A binder at this site has to cover greasy and aromatic side chains that lie among charges of both signs, on a surface made of strands, loops and a little helix. The target is a peptidylprolyl isomerase from Rhabditida, and the binder is an antibody Fv, numbered sequentially along each chain. All structures and outcomes here are model predictions, with no experiment behind them.

Target sequence: MEHKGGAPTGSDSQSKALASATAWREAVTHKIDESKCRKAETGDTIHQQYILHLEDGTFVDSSFSRNAPFIFQLNRGQVIKGMDIAMNGMCEGERRKVIIPSEYGYGDDGRPPQIPGKARLYFDITLEKLIKKDELMNDSHLTYHS

Starting design: VH: QVQLQESGPGLVAPSQSLSITCTVSGFSLSFNGVNWVRQPPGKGLEWLGMINLEGKGYYNSALKSRLSISKDNSKSQVFLKMNSLHTDDTARYYCARKAQEALDYWGQGTTLTVSS VL: DIVLTQSPASLSASVGETVTITCRASGNIGSALAWYQQKQGKSPQLLVYYGSRLADGVPSRFSGSGSGTQYSLKINSLQPDDFGSYYCQHGYNSPYTFGGGTKLEIK

In silico complex, binder last:
Amino acid sequence: MEHKGGAPTGSDSQSKALASATAWREAVTHKIDESKCRKAETGDTIHQQYILHLEDGTFVDSSFSRNAPFIFQLNRGQVIKGMDIAMNGMCEGERRKVIIPSEYGYGDDGRPPQIPGKARLYFDITLEKLIKKDELMNDSHLTYHS
Amino acid sequence: QVQLQESGPGLVAPSQSLSITCTVSGFSLSFNGVNWVRQPPGKGLEWLGMINLEGKGYYNSALKSRLSISKDNSKSQVFLKMNSLHTDDTARYYCARKAQEALDYWGQGTTLTVSS
Amino acid sequence: DIVLTQSPASLSASVGETVTITCRASGNIGSALAWYQQKQGKSPQLLVYYGSRLADGVPSRFSGSGSGTQYSLKINSLQPDDFGSYYCQHGYNSPYTFGGGTKLEIK
């Protein structure tokens, strides 16, 4: 039962309904005004700040503890399914808390040793910087002088 | 603005039970955990326990047989209960919000004196 | 349970000096270490989280460092308002234990 699309929002009723059936939960904790929203879309490069916990509060990982953002391309299979869903349609600068069920996370197998099987994943996420895929087409390395 | 405020009985006899209420504002208990910490007079900080987002309590190993933490999300309140009090439980009791693997906002604390 | 050993237990210093307080964890805590300042009669206040990140509003003369099991809090150019008690705490897993504290006194 794979799911594509953005995180549950007012504009993504199907993802919200499916996430509700699988115990998906989320809240926007820092909102960006719609008039200023640069939206994350498929193929964009995401610079993300995140914190990951297990249900009992056990700390798994954070970009803050490494002092470097986590960088990936949206909807390109570079992160768990739940993270692609959560980040899709986020505004640059937006922050959310997201609880991702194991079906959209690491499943029954988990990711030993830190993430057990069937674990719900408790994320704080920030879209710190967004590079639109069109912006990457401006390649200044193509200088020519024969 | 994030705020936490503790309210408790002040003075309790030995062998009785303690109940302290932490009232929070400026954040949601549905998405934030709350921890309890105490400090006996002139001594250091002692972590007592926490309540997670789902309402499950986690406790200091030495005290867990006597502690219970619960919450009411709709009232923005977290409750600390401790049974079988003795004079060593005399302390200032704090509630604090957990964020980023730290306690970023603290209440002012409430003093409990256990004395006959 | 992870035990935090904080040293020194007490420290005397003059305004303008630089001091360092250490905290050793009995196991790896993934840099999930916080430092708190507590002034006499007040609630603790967060100074540092994740071992080295300053909380909002904390002066840059405070700095945290360390990883794994060894952590330090450094206070450059002590001010009169810096005297009080300092505690480390890990946020790795329950129980979220504190170090024993360091009392920083004016010399």
């Amino acid at each position: 039962m794979e799911h594509k699309g953005g995180a549950p929002t007012g504009s993504d009723s199907q993802s919200k309904a499916l996430a509700s059936a699988t115990a998906w939960r989320e809240a926007v904790t820092h909102k960006i005004d719609e008039s200023k929203c640069r939206k994350a879309e498929t193929g964009d490069t995401i610079h993300q700040q995140y914190i990951l916990h297990l249900e009992d509060g056990t700390f798994v990982d954070s970009s803050f503890s490494r002092n470097a953002p986590f960088i990936f391309q949206l909807n390109r299979g570079q992160v768990i399914k739940g993270m692609d869903i959560a980040m899709n349609g986020m505004c640059e600068g937006e922050r959310r808390k997201v609880i991702i069920p194991s079906e959209y996370g690491y499943g029954d197998d988990g990711r030993p040793p830190q993430i057990p099987g069937k674990a719900r994943l408790y994320f704080d996420i920030t879209l710190e910087k967004l590079i639109k895929k069109d912006e990457l087409m401006n390649d200044s390395h193509l200088t020519y002088h024969s | 603005q994030v705020q936490l405020q503790e309210s408790g009985p002040g003075l309790v006899a030995p062998s009785q039970s303690l109940s302290i209420t932490c009232t929070v504002s400026g954040f949601s208990l549905s998405f934030n955990g709350v921890n309890w910490v105490r400090q006996p007079p002139g001594k250091g900080l002692e972590w007592l326990g926490m309540i997670n987002l789902e309402g499950k309590g986690y406790y200091n190993s030495a005290l867990k047989s006597r502690l219970s933490i619960s919450k009411d999300n709709s009232k923005s309140q977290v409750f600390l209960k401790m049974n079988s009090l003795h004079t060593d439980d005399t302390a200032r009791y704090y509630c604090a919000r957990k964020a980023q693997e730290a306690l970023d906002y603290w209440g002012q604390g409430t003093t409990l004196t256990v004395s006959s | 349970d992870i035990v935090l050993t904080q040293s020194p237990a007490s420290l005397s210093a003059s305004v303008g000096e630089t001091v360092t307080i250490t905290c050793r964890a009995s196991g790896n805590i993934g840099s999930a270490l916080a430092w708190y300042q507590q002034k006499q009669g007040k609630s603790p206040q967060l100074l540092v989280y994740y071992g080295s990140r300053l909380a909002d509003g904390v002066p840059s003369r405070f700095s945290g460092s360390g990883s794994g099991t060894q952590y330090s809090l450094k206070i450059n150019s002590l001010q009169p308002d810096d005297f009080g008690s300092y505690y480390c705490q890990h946020g790795y897993n329950s129980p979220y234990t504190f170090g024993g504290g360091t009392k920083l006194e004016i010399k």

Residues labelled heavy or light belong to the antibody. At the outset, the heavy chain reaches the target's strands and the loop around its Gly57, while the light chain lies mainly over the target's Phe59 and Phe64. Each design is compared with the running best, initially this starting Fv.

The first design changes light Tyr50 to Lys and ranks far worse. The tyrosine, in CDR-L2, rests against the target's Phe59, Ser62, Phe64 and Ser65. With lysine, the model finds no reliable arrangement of the complex. A flexible, charged chain is probably a poor substitute for a ring beside these phenylalanines.

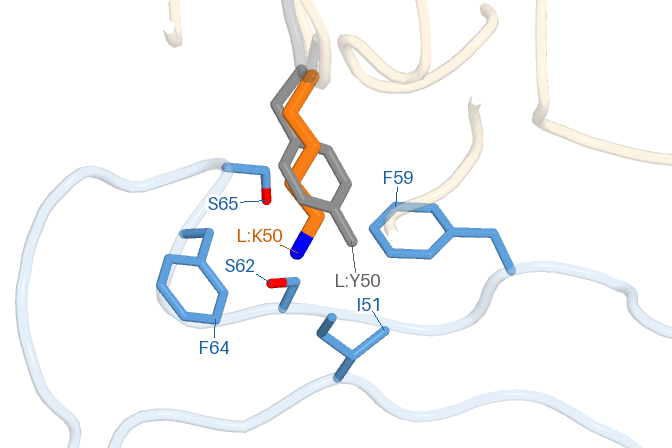
Light Tyr50 to Lys, overlaid on the earlier pose, with the old side chain gray, the new one orange and target Ile51, Phe59, Ser62, Phe64 and Ser65 blue. Dashes in these pictures mark polar contacts in a single prediction; a bond that most other predictions lack is treated as absent in the text.

Heavy Glu54 to Arg is strongly disfavored by the calculation. This CDR-H2 glutamate forms a salt bridge with target Arg120 and a hydrogen bond with target Tyr122. The variant cannot be placed with confidence, plausibly because the edit turns attraction to Arg120 into repulsion.

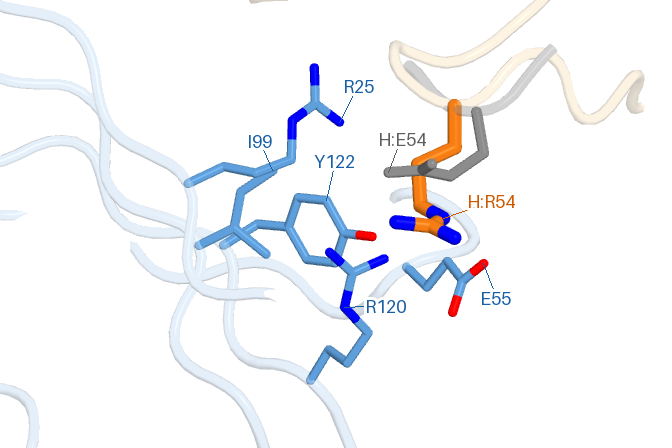
Heavy Glu54 to Arg, overlaid on the earlier pose, with target Glu55, Arg120 and Tyr122.

With heavy Phe31 to Arg, the Fv is much less likely to bind, by the model. The CDR-H1 ring lies across the target's Arg25, Glu26, Ala27 and Lys97, whereas the arginine variant has no dependable pose. Despite the nearby Glu26, a positive charge may sit badly next to Arg25 and Lys97, whose long carbon stems offer a ring something to lean on.

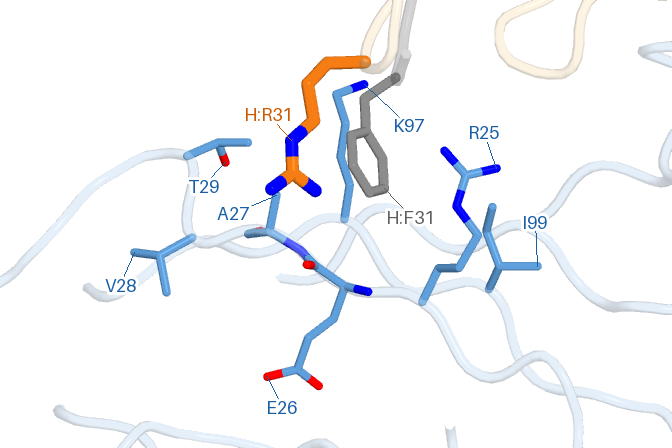
Heavy Phe31 to Arg, overlaid on the earlier pose, with target Arg25, Glu26, Ala27 and Lys97.

Light Tyr50 to Phe gives a better predicted binder and becomes the running best. The ring keeps target Phe59, Ser62 and Phe64, and now touches Ile51 in place of Ser65. Removing the hydroxyl seems to suit this largely nonpolar patch. The gain comes even though light Arg53 loses its hydrogen bond to target Asn67 and heavy Glu101 stops packing against target His53.

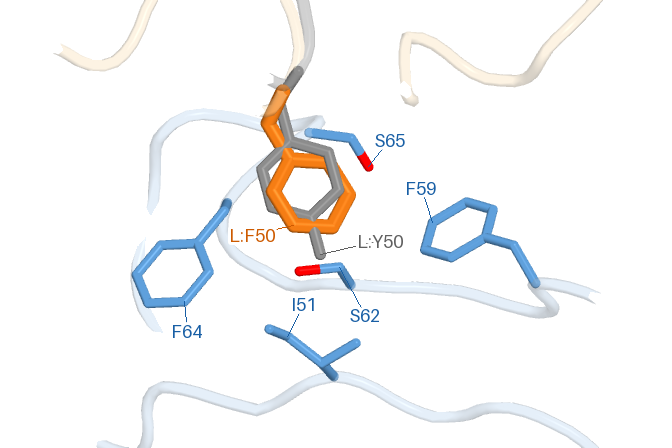
Light Tyr50 to Phe, with target Ile51, Phe59, Ser62, Phe64 and Ser65.

The modelled interface deteriorates sharply with light Tyr96 to Thr. From CDR-L3, the tyrosine hydrogen-bonds to the backbone of target Gly57. Threonine makes no lasting contact, presumably because it is too short. Contacts also shift in the heavy chain, where Glu54 comes close to the like charge of target Glu55.

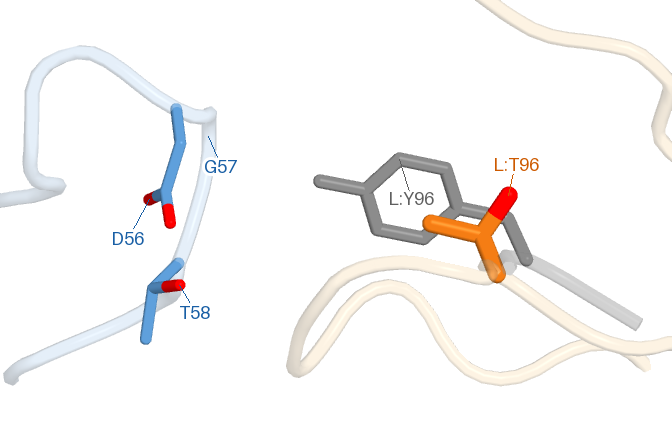
Light Tyr96 to Thr, with target Asp56, Gly57 and Thr58.

Light Tyr96 to Asn ranks worse than the running best, which retains the tyrosine. Asparagine can form hydrogen bonds, yet it too fails to engage the target, and new packing of heavy Leu53 on target Ile99 and heavy Glu101 on target Ile51 does not compensate. Both replacements suggest that polarity is of little use here without the reach to meet Gly57.

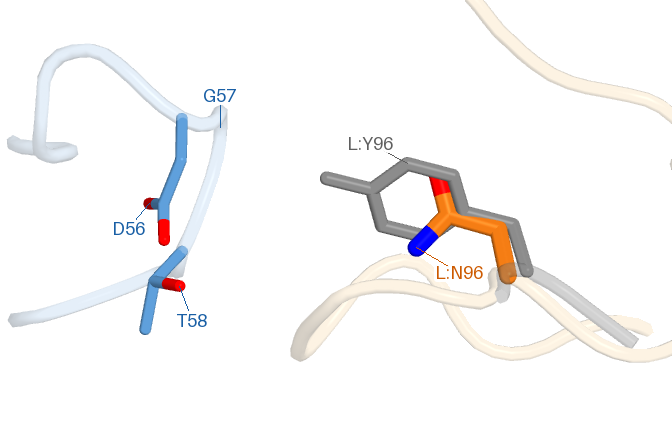
Light Tyr96 to Asn, with target Asp56, Gly57 and Thr58.

Changing light Phe50 to Arg makes a far poorer predicted binder. The phenylalanine's packing against target Ile51, Phe59, Ser62 and Phe64 gives way to a complex the model cannot settle. Arginine can stack on aromatic rings, but its result matches lysine's, suggesting that this patch resists a positive charge.

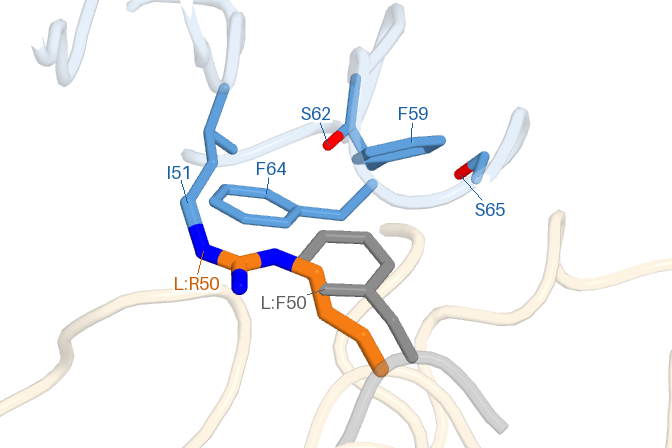
Light Phe50 to Arg, overlaid on the earlier pose, with target Ile51, Phe59, Ser62 and Phe64.

Heavy Phe31 to Trp is favored by the calculation and joins light Phe50 in the running best. The indole preserves the contacts with target Arg25, Glu26, Ala27 and Lys97 and extends to Ile99. A broader, uncharged ring apparently covers more of these strands. Elsewhere, light Ser31 comes to rest against target Ser65.

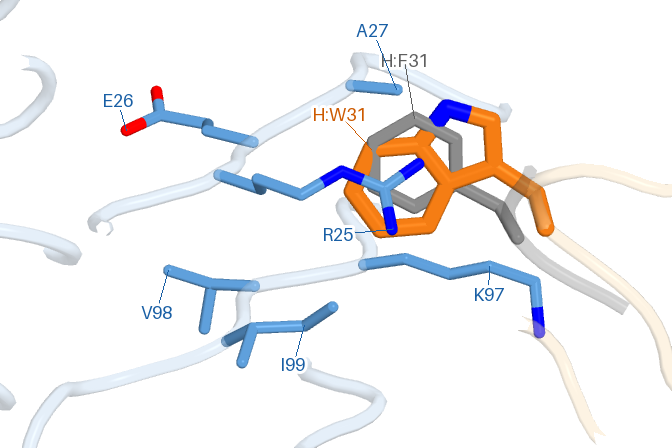
Heavy Phe31 to Trp, with target Arg25, Glu26, Ala27, Lys97 and Ile99.

Next, heavy Glu101 to Tyr ranks far worse. In the running best, this CDR-H3 glutamate lies against target Ile51 and Phe59. Tyrosine keeps both, adds target His53 and hydrogen-bonds to the backbone of target Leu52. Further hydrogen bonds appear elsewhere, while light Ser31 leaves target Ser65. These mostly richer contacts do not explain the drop.

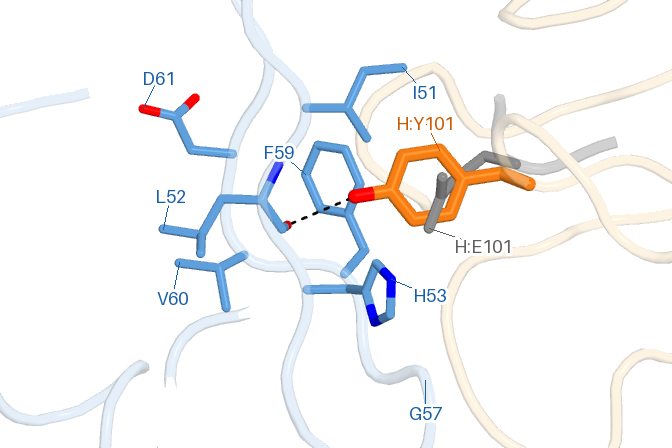
Heavy Glu101 to Tyr, with target Ile51, Leu52, His53 and Phe59.

Light Ser52 to Ala leaves the predicted interface about as good as before. The CDR-L2 serine only grazes target Asn67, and alanine has no consistent contact, so little seems to depend on this hydroxyl. The running best keeps the serine.

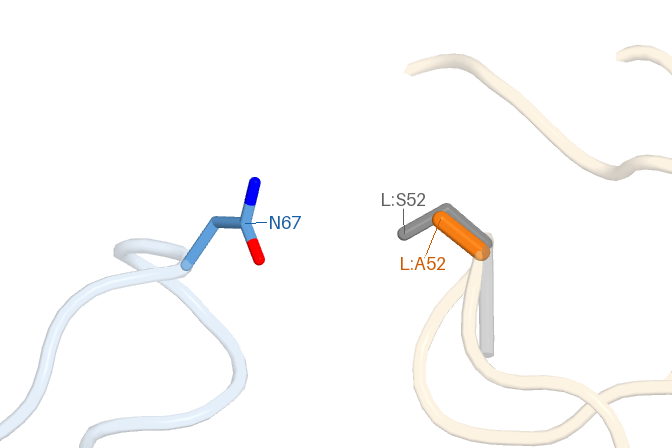
Light Ser52 to Ala, with target Asn67.

With heavy Gly33 to Phe, the modelled interface improves, and the edit is carried forward. Glycine at this CDR-H1 position has no regular contact with the target, whereas the ring settles against its His53 and Gly57, probably filling unused space. Heavy Lys98 gains a hydrogen bond to the Gly57 backbone, and heavy Glu54 packs against target Tyr122. Light Gly30 gives up a backbone hydrogen bond to target Ser65.

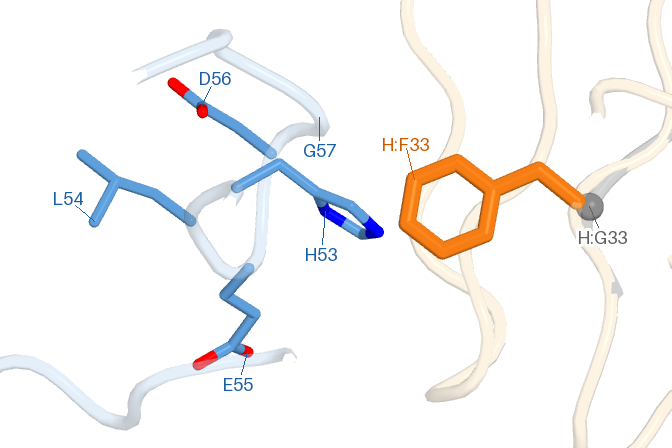
Heavy Gly33 to Phe, with target His53 and Gly57.

Heavy Glu101 to Phe leaves the Fv far less likely to bind, by the model. Like tyrosine, the ring adds target His53 to the glutamate's contacts with Ile51 and Phe59. This time heavy Lys98 loses its bond to target Gly57, and light Phe50 loses target Phe59, although hydrogen bonds form elsewhere. Since both rings fare badly, tyrosine's hydroxyl is unlikely to be the cause. Bulk or the loss of the negative charge may be, but these designs cannot separate them.

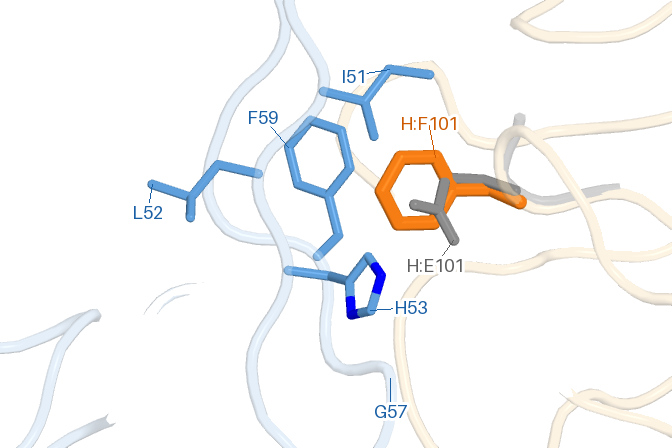
Heavy Glu101 to Phe, with target Ile51, His53 and Phe59.

The calculation disfavors light Asn93 to Asp. Either side chain touches target Thr58 from CDR-L3, but in the variant heavy Phe33 no longer meets target His53. The local contact does not account for the result. One possibility is that a new negative charge is unwelcome near a target loop already carrying Glu55 and Asp56.

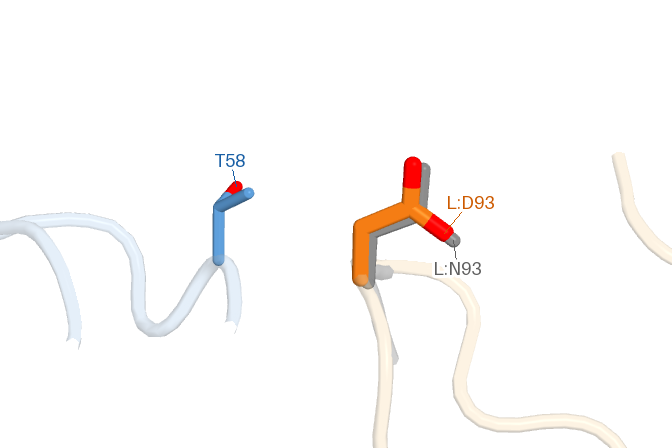
Light Asn93 to Asp, with target Thr58.

Heavy Glu54 to Trp yields a poorer predicted binder. Tryptophan lies against target Glu55, Ile99 and Arg120 and removes the like-charge pairing with Glu55, but it forfeits the salt bridge to Arg120 and the hydrogen bond to target Tyr122. Heavy Trp31 and Phe33 pick up Tyr122, while heavy Glu101 loses target Ile51. Taken with the arginine result, this suggests that the carboxylate's polar partners are worth more than added packing.

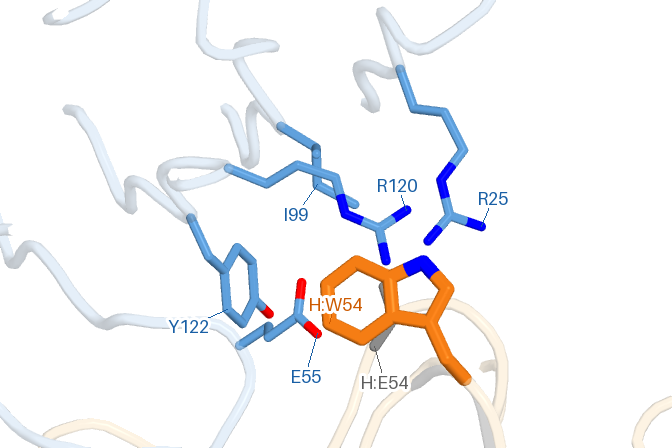
Heavy Glu54 to Trp, with target Glu55, Ile99, Arg120 and Tyr122.

The best design overall combines light Tyr50 to Phe, heavy Phe31 to Trp and heavy Gly33 to Phe. It ranks far better than the starting Fv, and its interface is predicted with confidence.

Final design: VH: QVQLQESGPGLVAPSQSLSITCTVSGFSLSWNFVNWVRQPPGKGLEWLGMINLEGKGYYNSALKSRLSISKDNSKSQVFLKMNSLHTDDTARYYCARKAQEALDYWGQGTTLTVSS VL: DIVLTQSPASLSASVGETVTITCRASGNIGSALAWYQQKQGKSPQLLVYFGSRLADGVPSRFSGSGSGTQYSLKINSLQPDDFGSYYCQHGYNSPYTFGGGTKLEIK

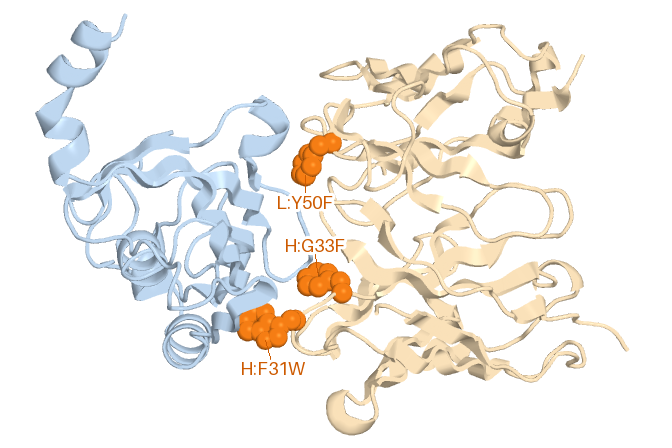
The whole final complex, with the target pale blue, the binder pale orange and the side chains that differ from the start as orange spheres.

Against this target, the predictions favor uncharged rings at particular places: phenylalanine at light 50 against the target's Ile51, Phe59 and Phe64, tryptophan at heavy 31 across its Arg25, Lys97 and Ile99, and phenylalanine at heavy 33 beside its His53 and Gly57. They also favor keeping polar groups that reach a partner, namely heavy Glu54 for target Arg120 and Tyr122, and light Tyr96 for the target's Gly57 backbone. Heavy Glu101 is best retained on this evidence, and light 52 accepts serine or alanine.

The edits to avoid, according to the model, are positive charges at light 50, heavy 31 or heavy 54, short polar side chains at light 96, and aspartate at light 93. Rings in place of heavy Glu54 or Glu101 are also disfavored, even where they touch more of the target.